# Changes to a minibinder against a Stenotrophomonas tetratricopeptide repeat protein

The target is a tetratricopeptide repeat protein from Stenotrophomonas, or possibly one domain of it.

Target sequence: MTLLDGGQAEEARTLLEQAASSPLGDDPYILTGLARARLESGQPALAVETLDGLFARHPDVRRKPEQTLLYAQALAAAQAPGTRAAFERAVECGNDAAARCLYAEWLMAQPQPDDREQARSLFASIIDDAQHWSRHARSHNAAWLERTKAALKGY

Starting binder: SSGSPETEEDKKMLAAFLFVGREIAKRLKKDELIDEDDVRGLKRLADRILKEAPGSLTDDAKKFLKKQKKKLKKKIKKVKKAKKKAKKKN

Computed backbone of the complex, before any changes:
């Protein structure tokens, strides 16, 4: 999801668009991959459309942590209405370091002081949780913890 | 011959094959815990490709995909076994 070179993101998107036009185009794995590739190649509005279709076809996916966070990220990148509600749902579904960190970063970019205060609270909650993580959980969340610390240090 | 409907459908199925193959390879390289639901979804998609590829894939490509599925299943078993051992030591 990061700053990959544009050739790799574009190649992934092209491959997934072809796969999605096959008889397998209704598969949740393909549609999730397509949405991610569209987001990573600078097409967030198309990623949102892809995920809307996925949720309509597969209602059980609406509660999955991966797809709910991806949806919030796509809405944020598209500067679309509903982004706050989507991040809140992603935190409800997953409540993991990734969802809280990304929501807090979005909140920090908003003009309202109350949003920035909520962001600080979310970042602090990640720091608190990290004190109790198992070794596996700390390895899994290492990048999110470092990202959180960097954000709080910039205060 | 070029431009036939089967040739275009073959390209689409090849794309699905390449995507699944790459996604399995990524999971095989990871040292971290594999998400069991993610792997089930990937295996289900691989099975659909193998079932619904009427001549779109060579026998070698089908064999390769079956082999990759088996490697992923083995890695899941190893990760589960290692996770059990780590829990007992904690």
């Amino acid at each position: 999801m990061t700053l990959l070179d544009g050739g790799q993101a574009e190649e992934a998107r092209t491959l997934l668009e072809q796969a999605a036009s096959s008889p397998l185009g209704d598969d949740p794995y393909i549609l999730t991959g397509l949405a991610r590739a569209r987001l990573e190649s600078g097409q967030p509005a198309l990623a949102v459309e892809t995920l809307d279709g996925l949720f309509a076809r597969h209602p059980d996916v609406r509660r999955k942590p991966e797809q709910t966070l991806l949806y919030a990220q796509a809405l944020a990148a598209a500067q679309a209405p509903g982004t706050r509600a989507a991040f809140e749902r992603a935190v409800e579904c997953g409540n993991d370091a990734a969802a809280r960190c990304l929501y807090a970063e979005w909140l920090m970019a908003q003009p309202q002081p109350d949003d920035r205060e909520q962001a600080r609270s979310l970042f602090a909650s990640i720091i608190d949780d990290a004190q109790h993580w198992s070794r596996h959980a700390r390895s899994h969340n290492a990048a999110w913890l470092e990202r959180t610390k960097a954000a709080l240090k910039g205060y | 011959s070029s431009g036939s409907p089967e040739t275009e459908e073959d390209k689409k199925m090849l794309a699905a094959f390449l995507f699944v193959g790459r996604e399995i390879a990524k999971r095989l390289k990871k040292d971290e815990l594999i998400d069991e639901d993610d792997v089930r979804g990937l295996k289900r998609l691989a099975d659909r490709i193998l079932k619904e590829a009427p001549g779109s894939l060579t026998d070698d490509a089908k064999k390769f995909l079956k082999k990759q599925k088996k490697k992923l299943k083995k890695k899941i078993k190893k990760v589960k076994k290692a996770k059990k051992k780590a829990k007992k030591k904690n």

All structures and binding effects described here come from computation rather than experiment.

1. The first round makes E9D and K12E in binder helix 1, where E9 grazes target P23 and K12 rests against target S21 and S22. The pair is predicted to be tolerated, without gain, so the starting design remains the incumbent. E12 keeps the serine contacts and adds target Q18, suggesting that this polar patch accepts either charge.

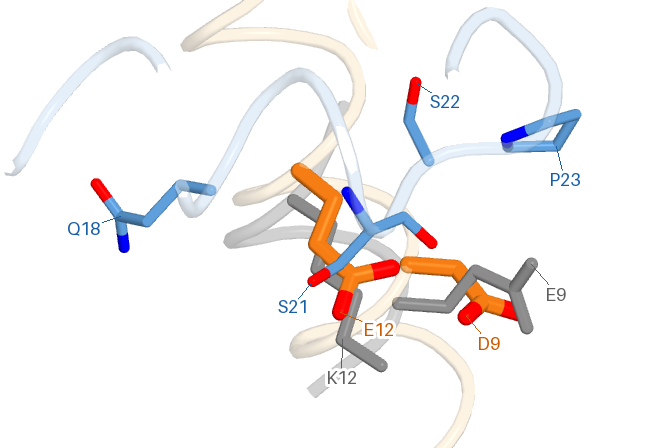
K12E and E9D beside target Q18, S21, S22 and P23, with old side chains gray, new ones orange and target residues blue. Each close-up shows one of several predicted models, with close polar atoms joined by dashes; the text follows the consensus of the predictions, so the two can differ.

2. R22N in helix 1 comes with D37M in helix 2; the old residues only brush target L15 and K64, respectively. Computed binding holds level, and neither is kept. N22 loses its contact while M37 still skims K64, so these marginal contacts probably contribute little.

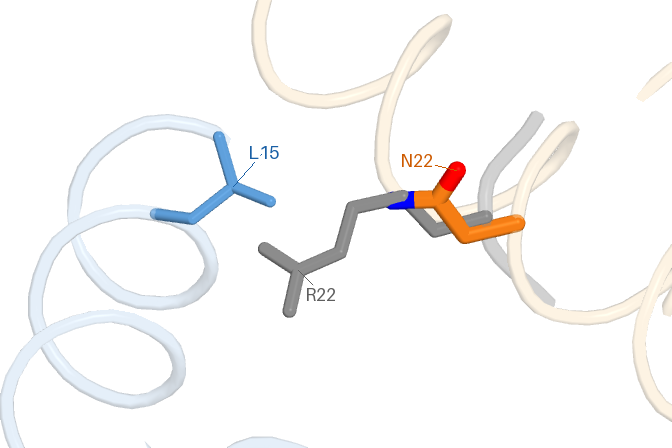
R22N near target L15.

3. Next come D35E in the loop after helix 1, and A53M and P54A in helix 2, all at positions without lasting target contact. Predicted affinity increases, and this becomes the incumbent. The new residues make no consistent contact either, though binder D37 gains a salt bridge to target K64 and binder R48 loses one to target D27. Removing a proline may steady the helix, but no single change can take the credit.

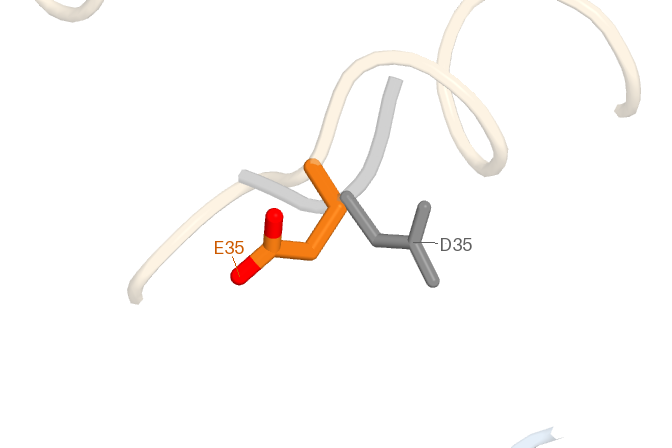
D35E, with no target residue near enough to draw.

4. D31A alters a loop residue whose backbone hydrogen-bonds to target H140. Its partner, R48I, replaces a helix 2 arginine that lies against target L24, hydrogen-bonds to the P23 backbone and pairs with D26. The variant underperforms badly in silico and is dropped. It cannot be placed reliably on the target. Isoleucine offers neither arginine's charge nor its hydrogen bonds, making R48I the likelier cause, although the changes are not separated.

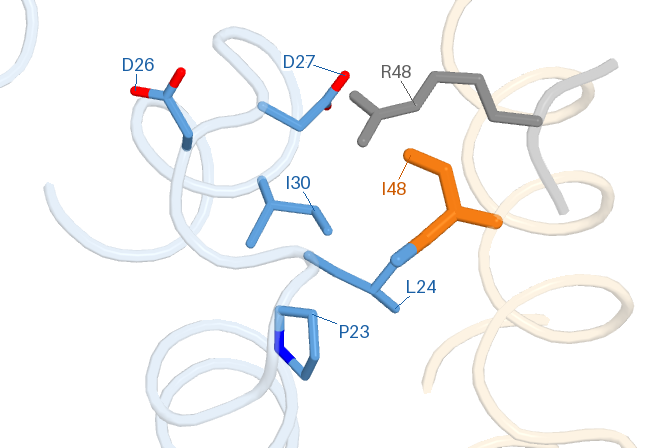
R48I with target P23, L24, D26, D27 and I30.

5. This round combines K30T, L42A and L45I. Binder K30 grazes target H136, while in helix 2, L42 sits on target Y29 and L45 on target L24, D27 and I30. Computed binding goes down sharply, and the incumbent stays. No dependable binding geometry emerges; shrinking one leucine and reshaping its neighbor plausibly spoils the hydrophobic face of the helix.

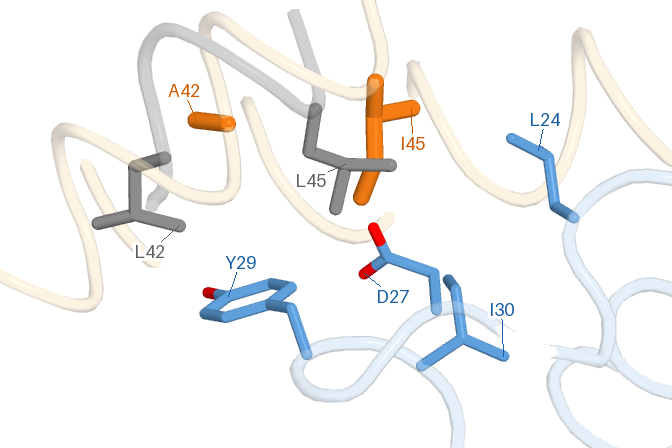
L45I and L42A facing target L24, D27, Y29 and I30.

6. L14N in helix 1 and K43R in helix 2 replace residues that do not regularly touch the target. The combination is predicted to be advantageous and is carried forward. Neither new side chain engages the target, but binder F19 trades target G33 for L15. Helix 1 may sit a little differently, though the contacts do not establish a cause.

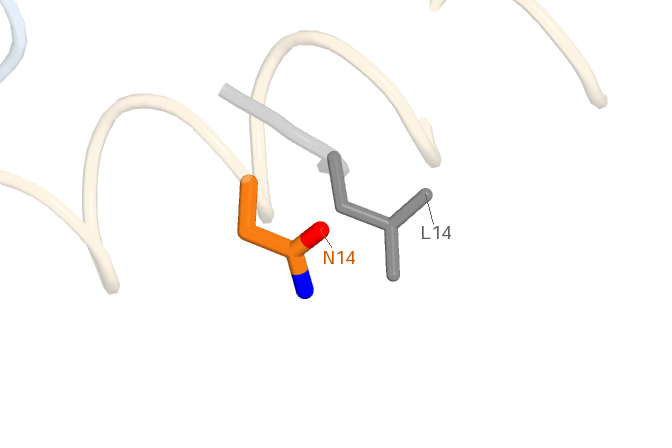
L14N, with no target residue in drawing range.

7. In the incumbent, loop residue E35 hydrogen-bonds to target H140, and binder D38 lies on target Y29, near the like-charged E66. With E35K and D38Q, predicted affinity is essentially unchanged, and the incumbent stands. K35 gives up the hydrogen bond and Q38 only skims Y29. Relief of the repulsion might offset those losses, or the contacts may simply matter little.

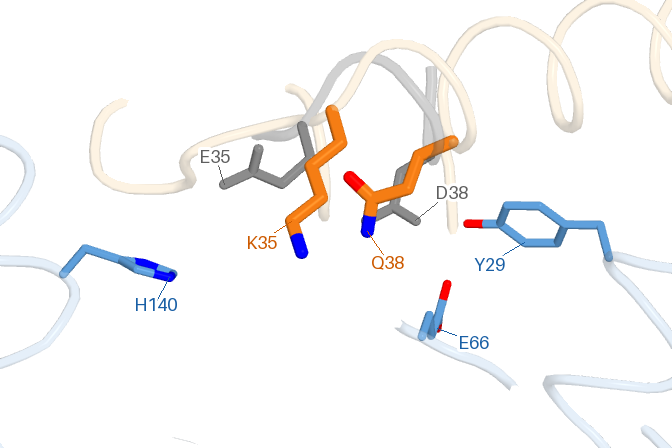
D38Q and E35K with target Y29, E66 and H140.

8. E52Q changes a helix 2 residue at the fringe of target P23 and L24, and K83L a helix 3 residue leaning on target H136. These are predicted to be tolerated, but bring no advantage and are not retained. Q52 settles against P23. L83 leaves H136, which binder L33 now touches, so the lysine's contact seems dispensable.

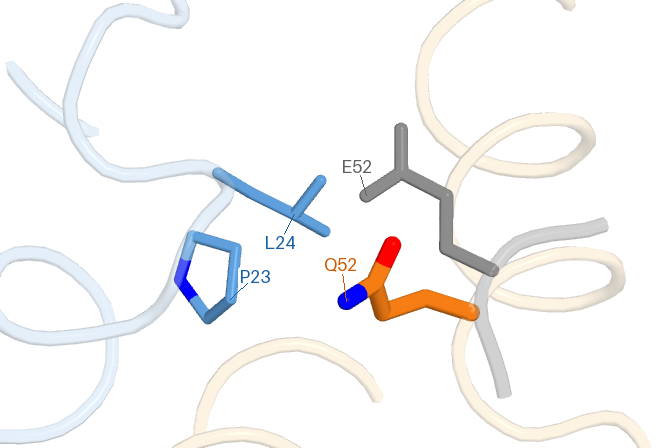
E52Q beside target P23 and L24.

9. L45I is now paired with K83H. Binder L45 spans target L24, D27, Y29 and I30, and K83 touches target H136. Predicted affinity decreases, so the incumbent remains. I45 no longer reaches Y29, and H83 loses H136. Since the latter loss was tolerated in round 8, suspicion falls on isoleucine, whose branch next to the backbone changes both its reach and its fit in a helix.

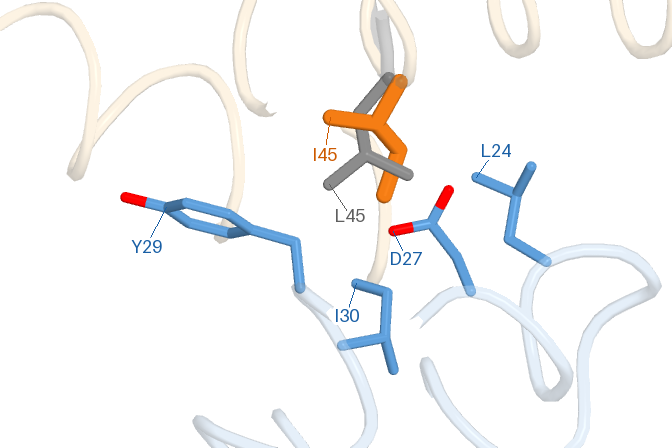
L45I against target L24, D27, Y29 and I30.

10. L18I, D37P and L45N go in together. Binder L18 touches target L15, D37 brushes target K64, and L45 covers the patch around target Y29. The set is predicted to be very damaging and is discarded. The binder shifts: I18 retains L15, P37 loses K64, and N45 keeps L24 and hydrogen-bonds to D27 but abandons Y29 and I30. That polar bond is probably a poor exchange for hydrophobic packing, and proline may also disturb helix 2.

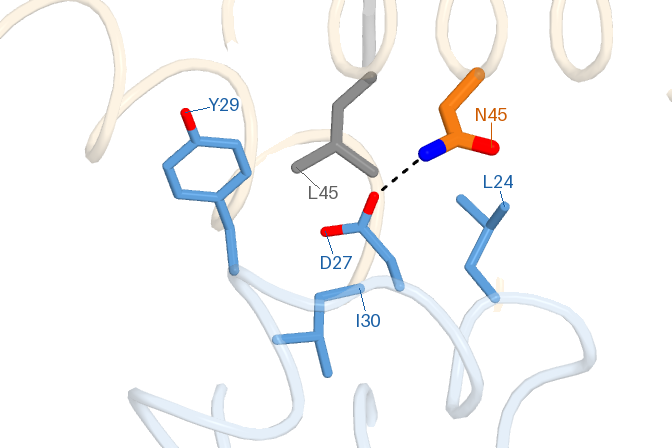
L45N with target L24, D27, Y29 and I30.

11. E35D shortens the loop side chain that hydrogen-bonds to target H140, while K66R changes a helix 3 residue without regular target contact. Computed binding goes down steeply, and the incumbent is kept. Neither new residue holds on to the target. The missing hydrogen bond is an incomplete explanation, because E35K lost it in round 7 without a net penalty.

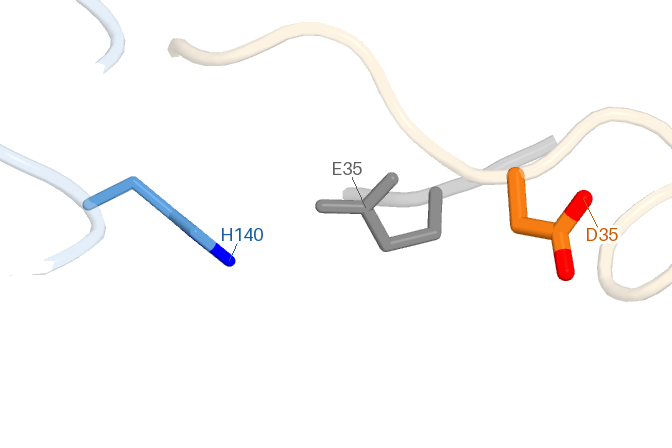
E35D near target H140.

12. The changes here are L33I, R44K and K83R. In the binder, loop residue L33 touches target H140, R44 in helix 2 forms a salt bridge with target D27, and K83 meets target H136. This variant underperforms by a wide margin in silico and is set aside. I33 keeps H140, but K44 and R83 lose their partners, and helix 1 slips off target A19 and L15 at binder A16 and F19. Lysine may lack the reach and geometry that arginine brings to D27, though this is not tested alone.

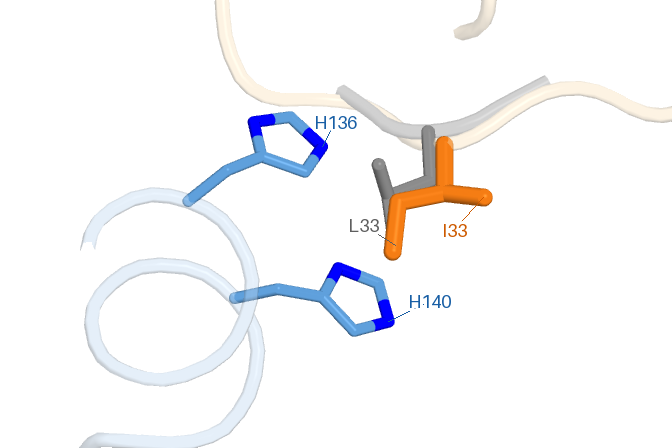
L33I beside target H136 and H140.

13. E35N and L45V replace the binder's hydrogen-bond partner for target H140 and its leucine over target L24, D27, Y29 and I30. Predicted affinity decreases, and neither is adopted. N35 lets go of H140, V45 retains only Y29 and I30, and binder D38 comes off Y29. Valine appears too short to span the patch.

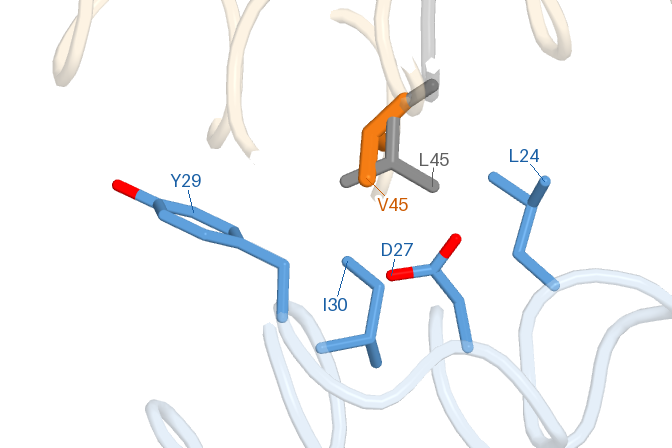
L45V facing target L24, D27, Y29 and I30.

14. I34T is made alone, at a binder loop position with no persistent target contact. It outperforms the incumbent in silico and takes its place. T34 stays clear of the target too, and binder L33 loses target H140. The contacts do not explain the gain; a smaller, more polar side chain may suit the loop's own conformation.

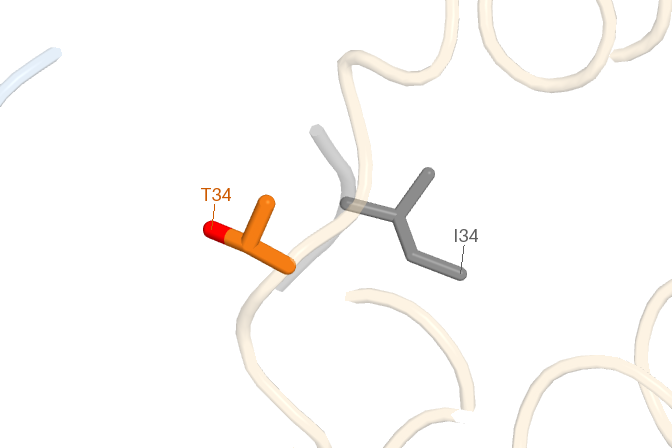
I34T, with no target residue close enough to show.

15. F17R, D38N and L45I are combined. In the incumbent, F17 of helix 1 nestles against target A19, S22 and L24; binder D38 hydrogen-bonds to target Y29 and pairs with K64; and binder L45 meets target D27 and I30. Computed binding goes down drastically, and the changes are rejected. The complex has no trustworthy arrangement. Putting a charge into the phenylalanine's largely nonpolar site is a plausible cause, compounded by a lost salt bridge and the branched isoleucine.

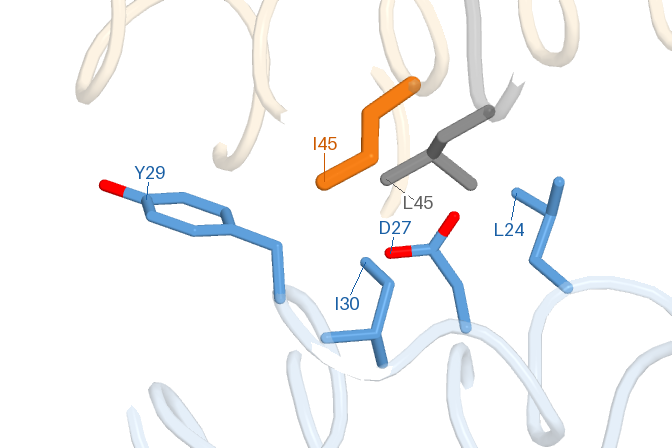
L45I with target L24, D27, Y29 and I30.

16. A16E and F19E both lie in helix 1, where binder A16 touches target Q18 and A19, and binder F19 covers target A12, L15 and L16. The pair is predicted to be severely damaging, leaving the incumbent in place. E16 contacts L15 and Q18, E19 keeps only L15, and binder E9 and K12 lose target Q18. Carboxylates are costly to bury, which probably makes them a poor match for this alanine- and leucine-rich helix.

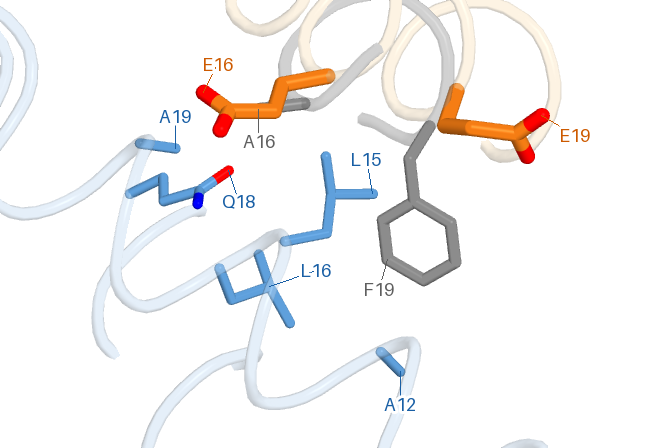
A16E and F19E against target A12, L15, L16, Q18 and A19.

The best design is the round 14 incumbent, which carries L14N, I34T, D35E, K43R, A53M and P54A. It has a confidently modelled interface and far outperforms the start in silico.

Final binder: SSGSPETEEDKKMNAAFLFVGREIAKRLKKDELTEEDDVRGLRRLADRILKEMAGSLTDDAKKFLKKQKKKLKKKIKKVKKAKKKAKKKN

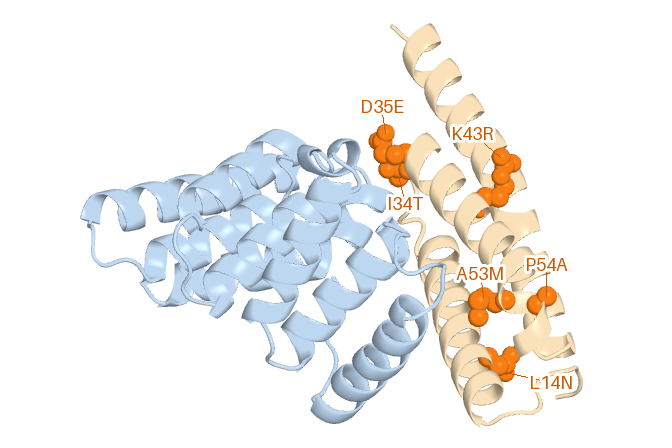
The final complex, with the target pale blue, the binder pale orange and side chains that differ from the start as orange spheres.

The predictions favor a binder that covers the target's nonpolar surface with helices 1 and 2. On helix 1, that means a small residue at 16 and large hydrophobic ones at 17 and 19, facing target A12, L15, L16, A19 and L24. On helix 2, it means leucine at 42 against target Y29, isoleucine at 49 against target L24, and leucine at 45, where every variant bearing isoleucine, valine or asparagine fares worse.

Around this core, the models favor complementary charge: arginine at binder 48 for target D26 and the P23 backbone, and perhaps arginine at 44. Binder D37 and D38 pair with target K64, though both positions tolerated a neutral replacement in earlier incumbents. The things to avoid are charges on the hydrophobic face of helix 1, smaller or beta-branched replacements for the helix 2 leucines, and loss of R48, bearing in mind that all were tested alongside other changes. The predicted gains arise at positions that had no regular target contact when changed, so the favored approach is to preserve the core and vary the supporting residues, such as the loop's threonine at 34.